The binder covers a surface of Helicobacter pylori triosephosphate isomerase made up of a strand near the start of the chain, parts of neighbouring strands, one face of a helix and the surrounding loops.

The target sequence: MTKIAMANFKSAMPIFKSHAYLKELEKTLKPQHFDRVFVFPDFLGLLPNSFLHFTLGVQNAYPRDCGAFTGEITSKHLEELKIHTLLIGHSERRVLLKESPSFLKEKFDFFKSKILKLFIVLAKN

The starting design, a 71-residue minibinder: SEDYLRIIDIDENGNEKVRKIFRKPSKKDGGYDYYLEEDGELVPMDEDEKELAEIFNDFFNIELYIIDEED

Co-folded model of the target and the binder:
Amino acid sequence: MTKIAMANFKSAMPIFKSHAYLKELEKTLKPQHFDRVFVFPDFLGLLPNSFLHFTLGVQNAYPRDCGAFTGEITSKHLEELKIHTLLIGHSERRVLLKESPSFLKEKFDFFKSKILKLFIVLAKN
Amino acid sequence: SEDYLRIIDIDENGNEKVRKIFRKPSKKDGGYDYYLEEDGELVPMDEDEKELAEIFNDFFNIELYIIDEED
């Protein structure tokens, strides 16, 4: 049996507190707590993905390689950041940002062949 | 008004259970008192839950999934 922890920061941490937290977590996280740890800061709270005791992921990405998508994070950005873990379909995006089921399907279809770890949050409101 | 750590436990069959650890400033020192809530009721915290609160103490208002996966 494998025990996995996924920590979703949402938009709850100031930028530099997120950076400090990630560095401290790398030092304090013990292997016996969990077999795998994933951490999802908001975009500005990220650091280069070089941690040994947990894996960074992003809370959202636009389902395109790059282009005229002002404000969006695309797969080319994820490749440059060495991020291979993505969370999609969070209820806050579906409820607050009104992302449709068809848009969620578009994200799934685009990223299923491009990302090593795709987490889908299907929990109802 | 209170900060909490939302814990979503996912068992091997995909069933979800939600736990919330609240904190309040301690009246006796500069620290916090922690309270676990399940389904709207306060329940005793075990040692694993106390350790989770310690690991994530500085950044309550995050969401934590704990997933049991078959090998």
């Amino acid at each position: 049996m494998t025990k996995i922890a996924m920590a979703n920061f949402k938009s709850a941490m100031p930028i530099f507190k997120s950076h400090a937290y990630l560095k401290e977590l790398e030092k304090t996280l013990k292997p016996q707590h969990f077999d795998r740890v994933f951490v999802f800061p908001d975009f500005l709270g990220l650091l280069p993905n070089s941690f040994l005791h947990f894996t960074l992921g992003v809370q959202n990405a636009y389902p395109r390689d790059c282009g005229a998508f002002t404000g969006e994070i695309t797969s080319k950005h994820l490749e440059e950041l060495k991020i291979h873990t993505l969370l999609i379909g969070h209820s806050e995006r579906r409820v607050l940002l009104k992302e449709s089921p068809s848009f969620l399907k578009e994200k799934f279809d685009f990223f299923k062949s491009k990302i090593l770890k795709l987490f889908i949050v299907l929990a109802k409101n | 008004s209170e900060d909490y750590l939302r814990i979503i436990d996912i068992d091997e069959n995909g069933n979800e259970k939600v736990r919330k650890i609240f904190r309040k400033p301690s009246k006796k020192d500069g620290g916090y008192d922690y309270y676990l809530e399940e389904d709207g009721e306060l329940v005793p915290m075990d040692e694993d839950e106390k350790e989770l609160a310690e690991i994530f103490n500085d950044f309550f208002n995050i969401e934590l999934y704990i997933i049991d996966e078959e090998d």

Structures and binding changes alike come from a model's predictions, and none has been measured. The starting design, which the model cannot place reliably on the target, is the first running best.

## Glutamates on two strands

What does E16D/E69M do, shortening one binder glutamate and making another hydrophobic, when neither has a known contact? The design ranks about the same and is set aside. Its position on the target remains uncertain.

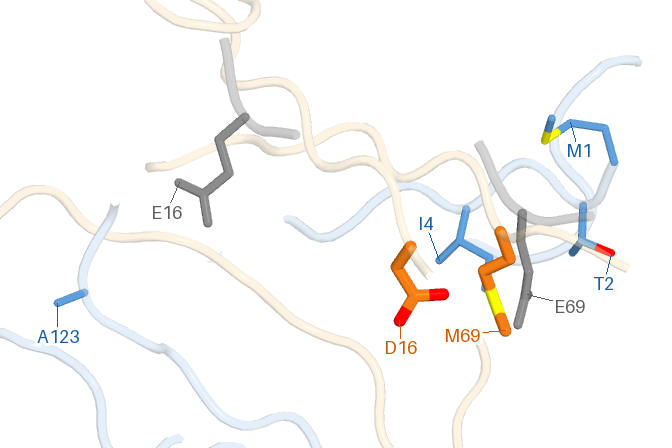
E69M and E16D with target Met1, Thr2, Ile4 and Ala123, showing old side chains in gray, new ones in orange and target residues in blue. Dashes in these pictures mark polar contacts in a single prediction; only those that persist from model to model count as bonds in the text.

## Moving hydrophobic bulk

How does E16I/I66A/I67M fare, at strand positions that also lack established partners? It ranks worse. There is still no dependable binding mode, so contacts cannot explain the decline.

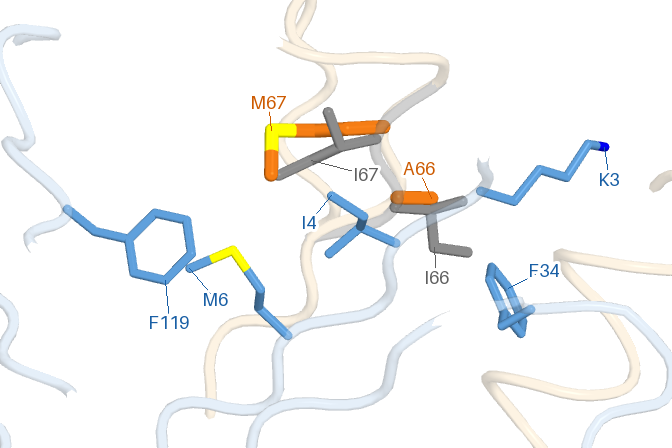
I67M and I66A with target Lys3, Ile4, Met6, Phe34 and Phe119.

## Tyrosines in a loop

D58Y/F59Y changes adjacent loop residues with no defined contacts so far. What follows? Predicted affinity increases greatly, and this becomes the running best.

The binder now has a definite position. Its Tyr58 rests against target Tyr21 and Glu24. Its Tyr59 nestles among target Ala12, Met13, Pro14, Lys17 and Tyr21, hydrogen bonding to the Ala12 backbone. Broad rings probably suit this largely nonpolar patch, though the credit cannot be divided between them.

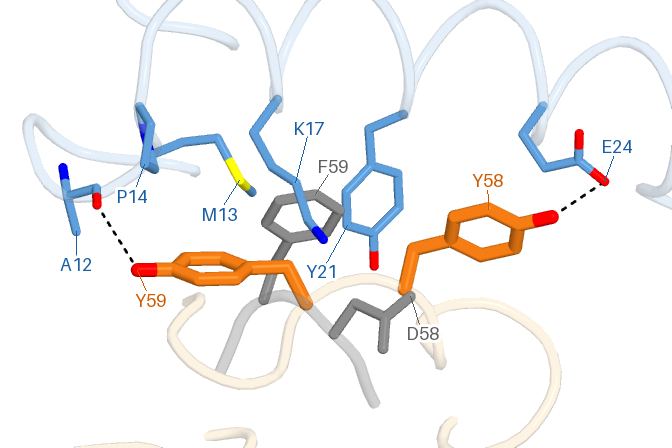
F59Y and D58Y with target Ala12, Met13, Pro14, Lys17, Tyr21 and Glu24.

## Along the fourth strand

Binder Glu63 and Tyr65 pair, backbone to backbone, with target Asn8 and Met6. The glutamate also hydrogen bonds to target Asn8 and His90 and forms a salt bridge with Lys10, while the tyrosine covers target Met6 and Val121. What comes of E63N/Y65M?

The design ranks far worse, and its placement becomes unreliable. Losing the charge, the ring or both may undermine the strand pairing.

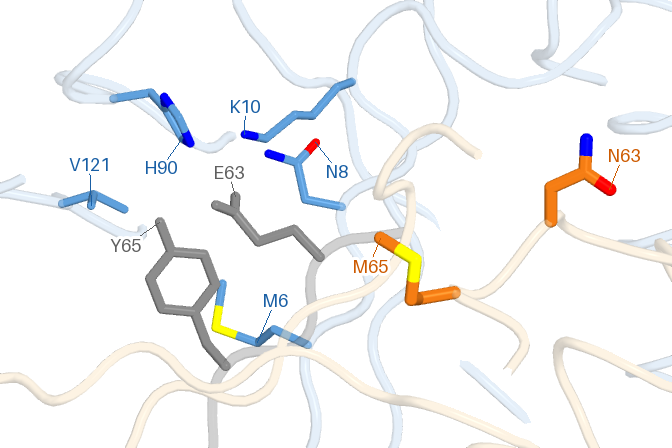
E63N/Y65M laid onto the earlier pose, with target Met6, Asn8, Lys10, His90 and Val121.

## Tyrosines in the helix

Binder Glu47 touches target His33, and binder Ile55 touches target Leu29. How does the model respond to E47Y/I55Y? The predicted effect is strongly negative, with no clear docking arrangement left. One or both rings may be too bulky here.

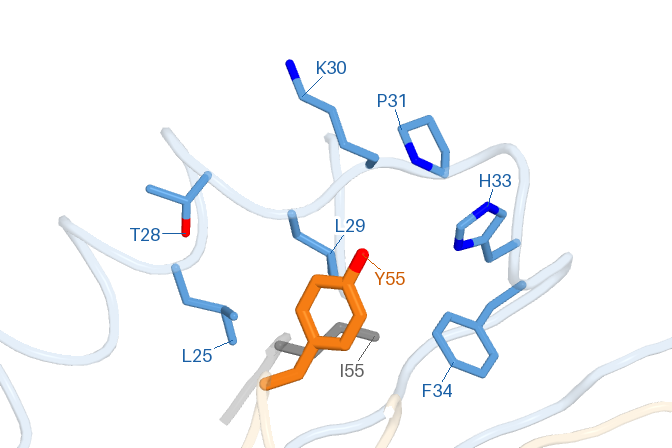
I55Y with target Leu25, Thr28, Leu29 and Lys30.

## The helix and a preceding loop

L42P/E51Y/I55Q also replaces the isoleucine beside target Leu29. Binder Leu42 has no lasting contact, while binder Glu51 lies along target Pro31, Gln32 and His33, hydrogen bonding to that loop's backbone. Where does this design rank? Far better, and it becomes the running best.

Binder Tyr51 spreads across target Leu29, Gln32, His33 and Phe34, binder Gln55 keeps the Leu29 contact, and both hydrogen bond to the target's Lys30 backbone. Binder Pro42 stays off the interface. Elsewhere, binder Phe56 reaches target Val37, and binder Asn13 and Gly14 bond to target Lys124. Packing combined with hydrogen bonding plausibly suits the target loop, but no substitution is isolated.

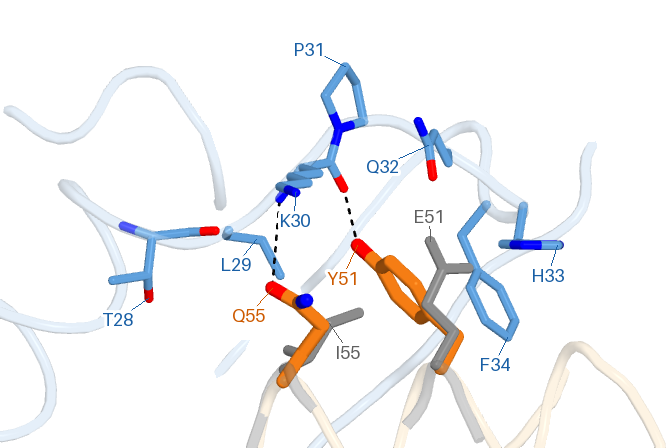
E51Y and I55Q with the target stretch from Thr28 to Phe34.

## Two rings and a proline

What about E47P/Y51L/F56M? It replaces the binder glutamate grazing target His33, the new tyrosine on that same target loop, and a phenylalanine set among target Ala7, Tyr21, Leu25 and Val37.

By the model, this design is much less likely to bind, and it finds no convincing position. Removing the rings could cost packing, and proline could disturb the helix.

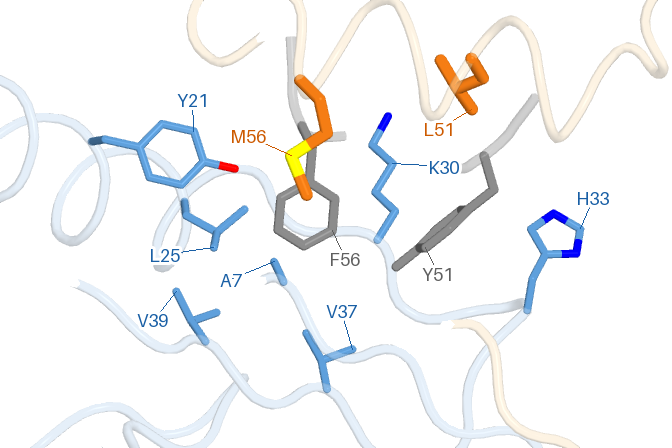
F56M and Y51L with target Ala7, Tyr21, Leu25, Lys30, His33 and Val37.

## The first strand and its turn

Binder Ile10 touches target Ala123, and the backbone of binder Asn13 bonds to target Lys124. What does I10L/N13T bring? Predicted affinity decreases sharply.

The binder shifts: its Leu10 meets target Lys112, its Thr13 has no stable partner, and its Tyr51 leaves target Gln32 and Phe34. New polar contacts near the binder's N-terminus apparently do not compensate.

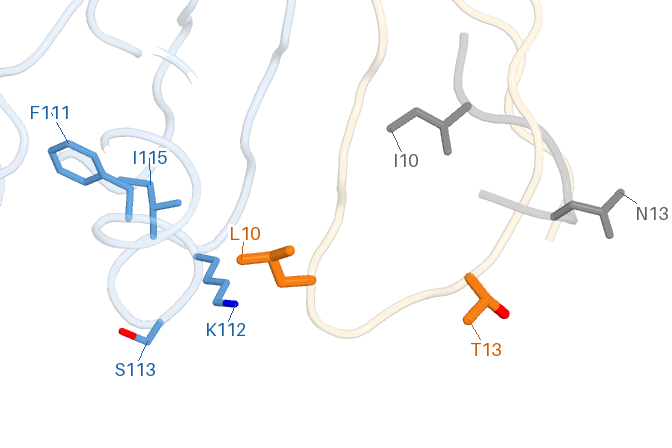
I10L/N13T with target Phe111, Lys112, Ser113 and Ile115, the old binder laid onto the new pose.

## Like for like

Does R19K/L64I matter, given that binder Arg19 has no regular partner and binder Leu64 touches target Ala7? It ranks better and is carried forward as the running best.

Binder Lys19 remains unengaged, and binder Ile64 still meets target Ala7. Binder Ile10 and Asn13 lose their contacts with target Ala123 and Lys124. The contacts do not explain the gain, though isoleucine's preference for strands might contribute.

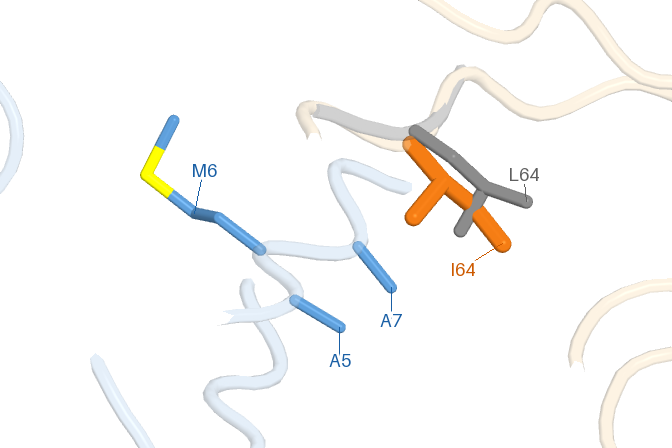
L64I with target Ala5, Met6 and Ala7.

## Two charges and a ring

Binder Glu16 touches target Ala123, binder Asp48 forms a salt bridge with target Lys3 and touches Phe34, and binder Tyr59 occupies the patch around target Pro14. How does E16K/D48Q/Y59L compare? It ranks far worse.

Binder Lys16 and Gln48 gain hydrogen bonds, but the salt bridge from position 48 is gone. Binder Leu59 touches target Phe9, Met13 and Tyr21, giving up Ala12, Pro14 and Lys17. Poorer coverage of that patch is one possible cause.

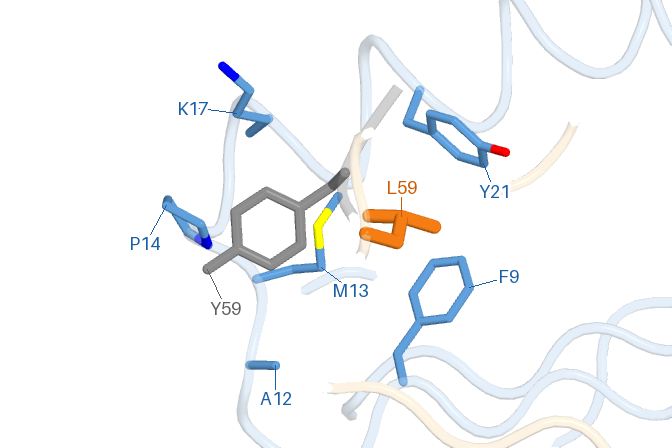
Y59L with target Phe9, Ala12, Met13, Pro14, Lys17 and Tyr21.

## Revisiting the loop tyrosines

Binder Tyr58 now leans on target Lys17, Ala20 and Tyr21, while binder Tyr59 bonds to target Ala12. What happens with Y58S/Y59F? Predicted affinity is about unchanged, and the running best stays.

Binder Phe59 keeps the tyrosine's packing without its hydrogen bond. Binder Ser58 touches target Tyr21 and bonds through its backbone to target Lys17. This suggests that neither the ring at 58 nor the hydroxyl at 59 is essential. Since the starting design also had Phe59, the earlier gain may owe something to removing binder Asp58.

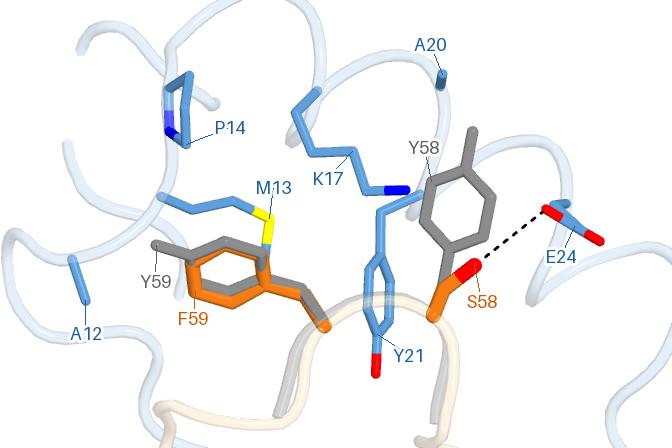
Y59F and Y58S with target Ala12, Pro14, Lys17, Ala20 and Tyr21.

## Positions 56 and 59

What if F56M/Y59F removes that same Ala12-binding hydroxyl along with the ring lodged among target Ala7, Tyr21, Leu25 and Val37? The predicted effect is large and negative.

Binder Met56 retains only target Tyr21, and binder Phe59 loses consistent contact. Because Y59F is tolerated alongside Y58S, the flexible methionine is the likelier cause.

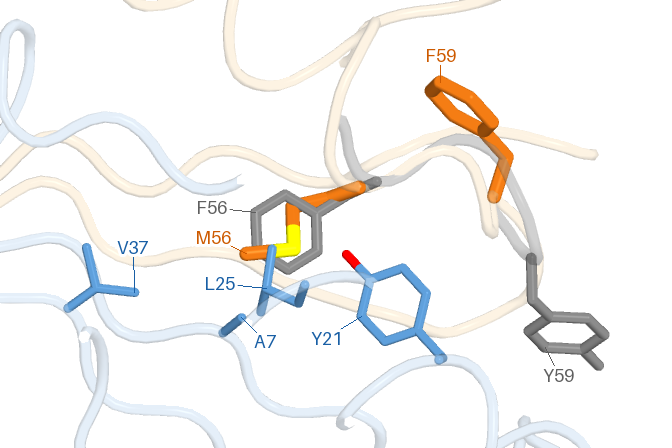
Y59F and F56M with target Ala7, Tyr21, Leu25 and Val37, the old binder laid onto the new pose.

## Position 56 and the tail

F56Q/D71K puts a polar side chain in that hydrophobic site and reverses the charge of binder Asp71, which hydrogen bonds to target Met1 and Thr2. Which way does the prediction move? Predicted affinity decreases steeply.

Binder Gln56 bonds to target Tyr21 but misses Ala7, Leu25 and Val37, and binder Lys71 only brushes target Thr2. Either loss could contribute.

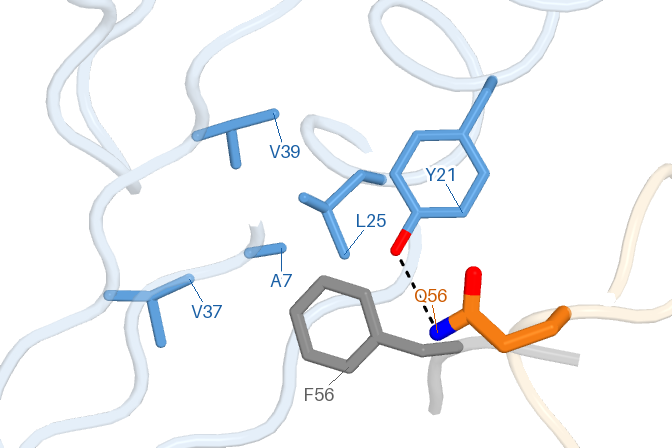
F56Q with target Ala7, Tyr21, Leu25, Val37 and Val39.

## Two strands and the tail

Binder Glu16, Ile66 and Glu70 touch target Ala123, Phe34 and Met1, respectively. What is the effect of E16R/I66L/E70D? The design ranks far worse.

Binder Leu66 adds target Ala5, but binder Arg16 disengages and Asp70 hardly reaches target Met1. The whole binder shifts, and its Tyr51 loses packing against target Lys30, Gln32 and Phe34, which may account for the drop.

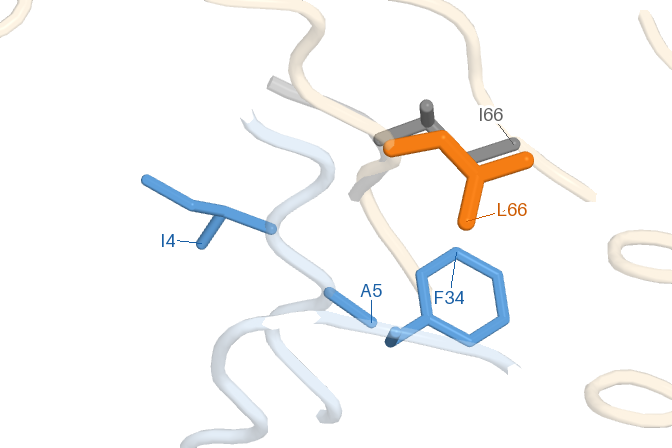
I66L with target Ile4, Ala5 and Phe34.

## Across the interface

E16D/F56I/E63M alters the binder's contact with target Ala123, its ring beside target Leu25 and its salt bridge to target Lys10. How does it fare? The model finds it far less likely to bind and cannot settle on a placement. Lost aromatic packing and lost charge pairing are both plausible reasons.

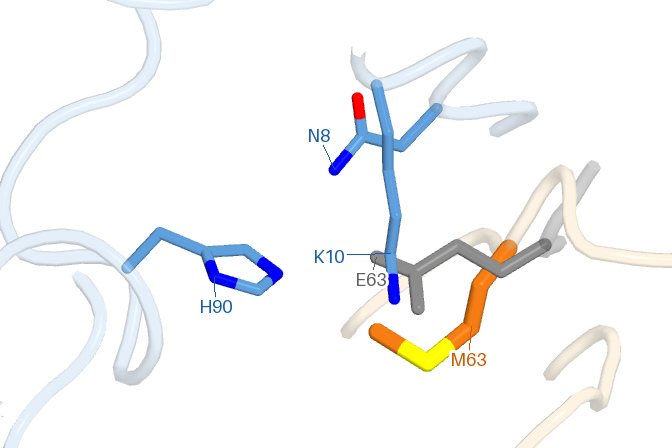
E63M with target Asn8, Lys10 and His90.

## Three acidic residues

Binder Glu16 touches target Ala123, binder Glu47 skims target His33, and binder Asp71 bonds to target Met1 and Thr2. What does E16D/E47R/D71L do? Predicted affinity decreases greatly.

The binder moves, with its Asp16 and Arg47 unengaged and its Leu71 only grazing target Met1 and Thr2. Leucine's side chain cannot hydrogen bond, which may loosen the tail, though the other substitutions could share the blame.

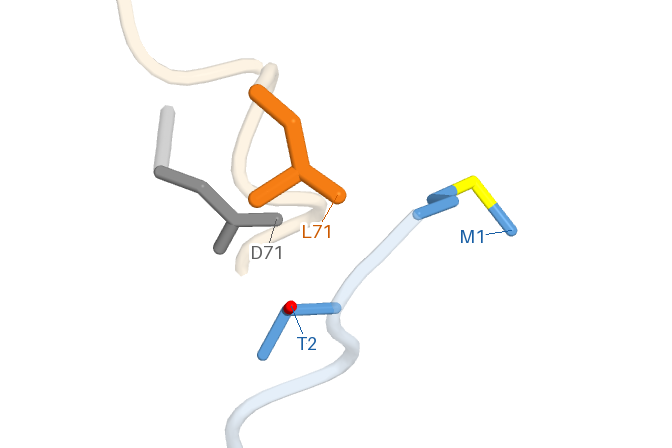
D71L with target Met1 and Thr2.

## What this target wants

The best design overall carries R19K/L42P/E51Y/I55Q/D58Y/F59Y/L64I. It ranks far better than the start and has a confidently predicted interface.

Its sequence: SEDYLRIIDIDENGNEKVKKIFRKPSKKDGGYDYYLEEDGEPVPMDEDEKYLAEQFNYYFNIEIYIIDEED

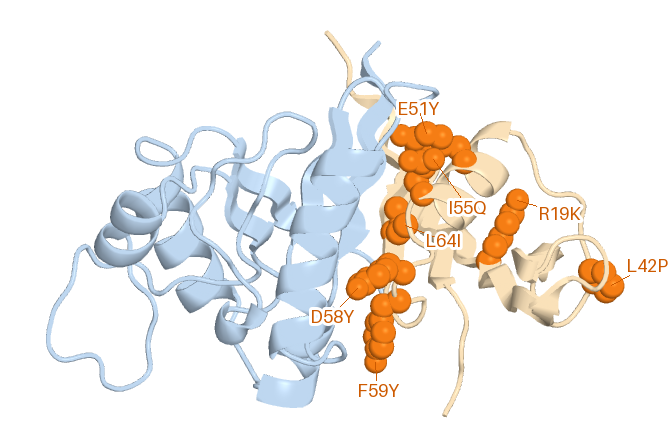
The final complex, with the target in pale blue, the binder in pale orange and side chains that differ from the start as orange spheres.

The predictions favor a binder strand that pairs with the target's backbone, through binder Glu63, Tyr65, Ile67 and Glu69 opposite target Asn8, Met6, Ile4 and Thr2. Its middle, positions 64 to 67, offers hydrophobic packing, while the flanking glutamates meet target Lys10 and Lys117. Binder Asp48 and Asp71 add polar contacts near the target's N-terminus.

They also favor aromatic rings at binder position 56, against target Ala7, Tyr21, Leu25 and Val37, and at 59, beside target Pro14. Tyrosine at 51 and glutamine at 55 together pack against the target loop around Lys30 and bond to its backbone. Position 58 looks more forgiving, accepting serine alongside phenylalanine at 59.

The changes to avoid, by the model, are nonaromatic residues at binder positions 51, 56 or 59 and loss of the acids at 63 or 71, although all were tried in combination with other substitutions. Even conservative changes deserve care, since they can shift the predicted position of the whole binder.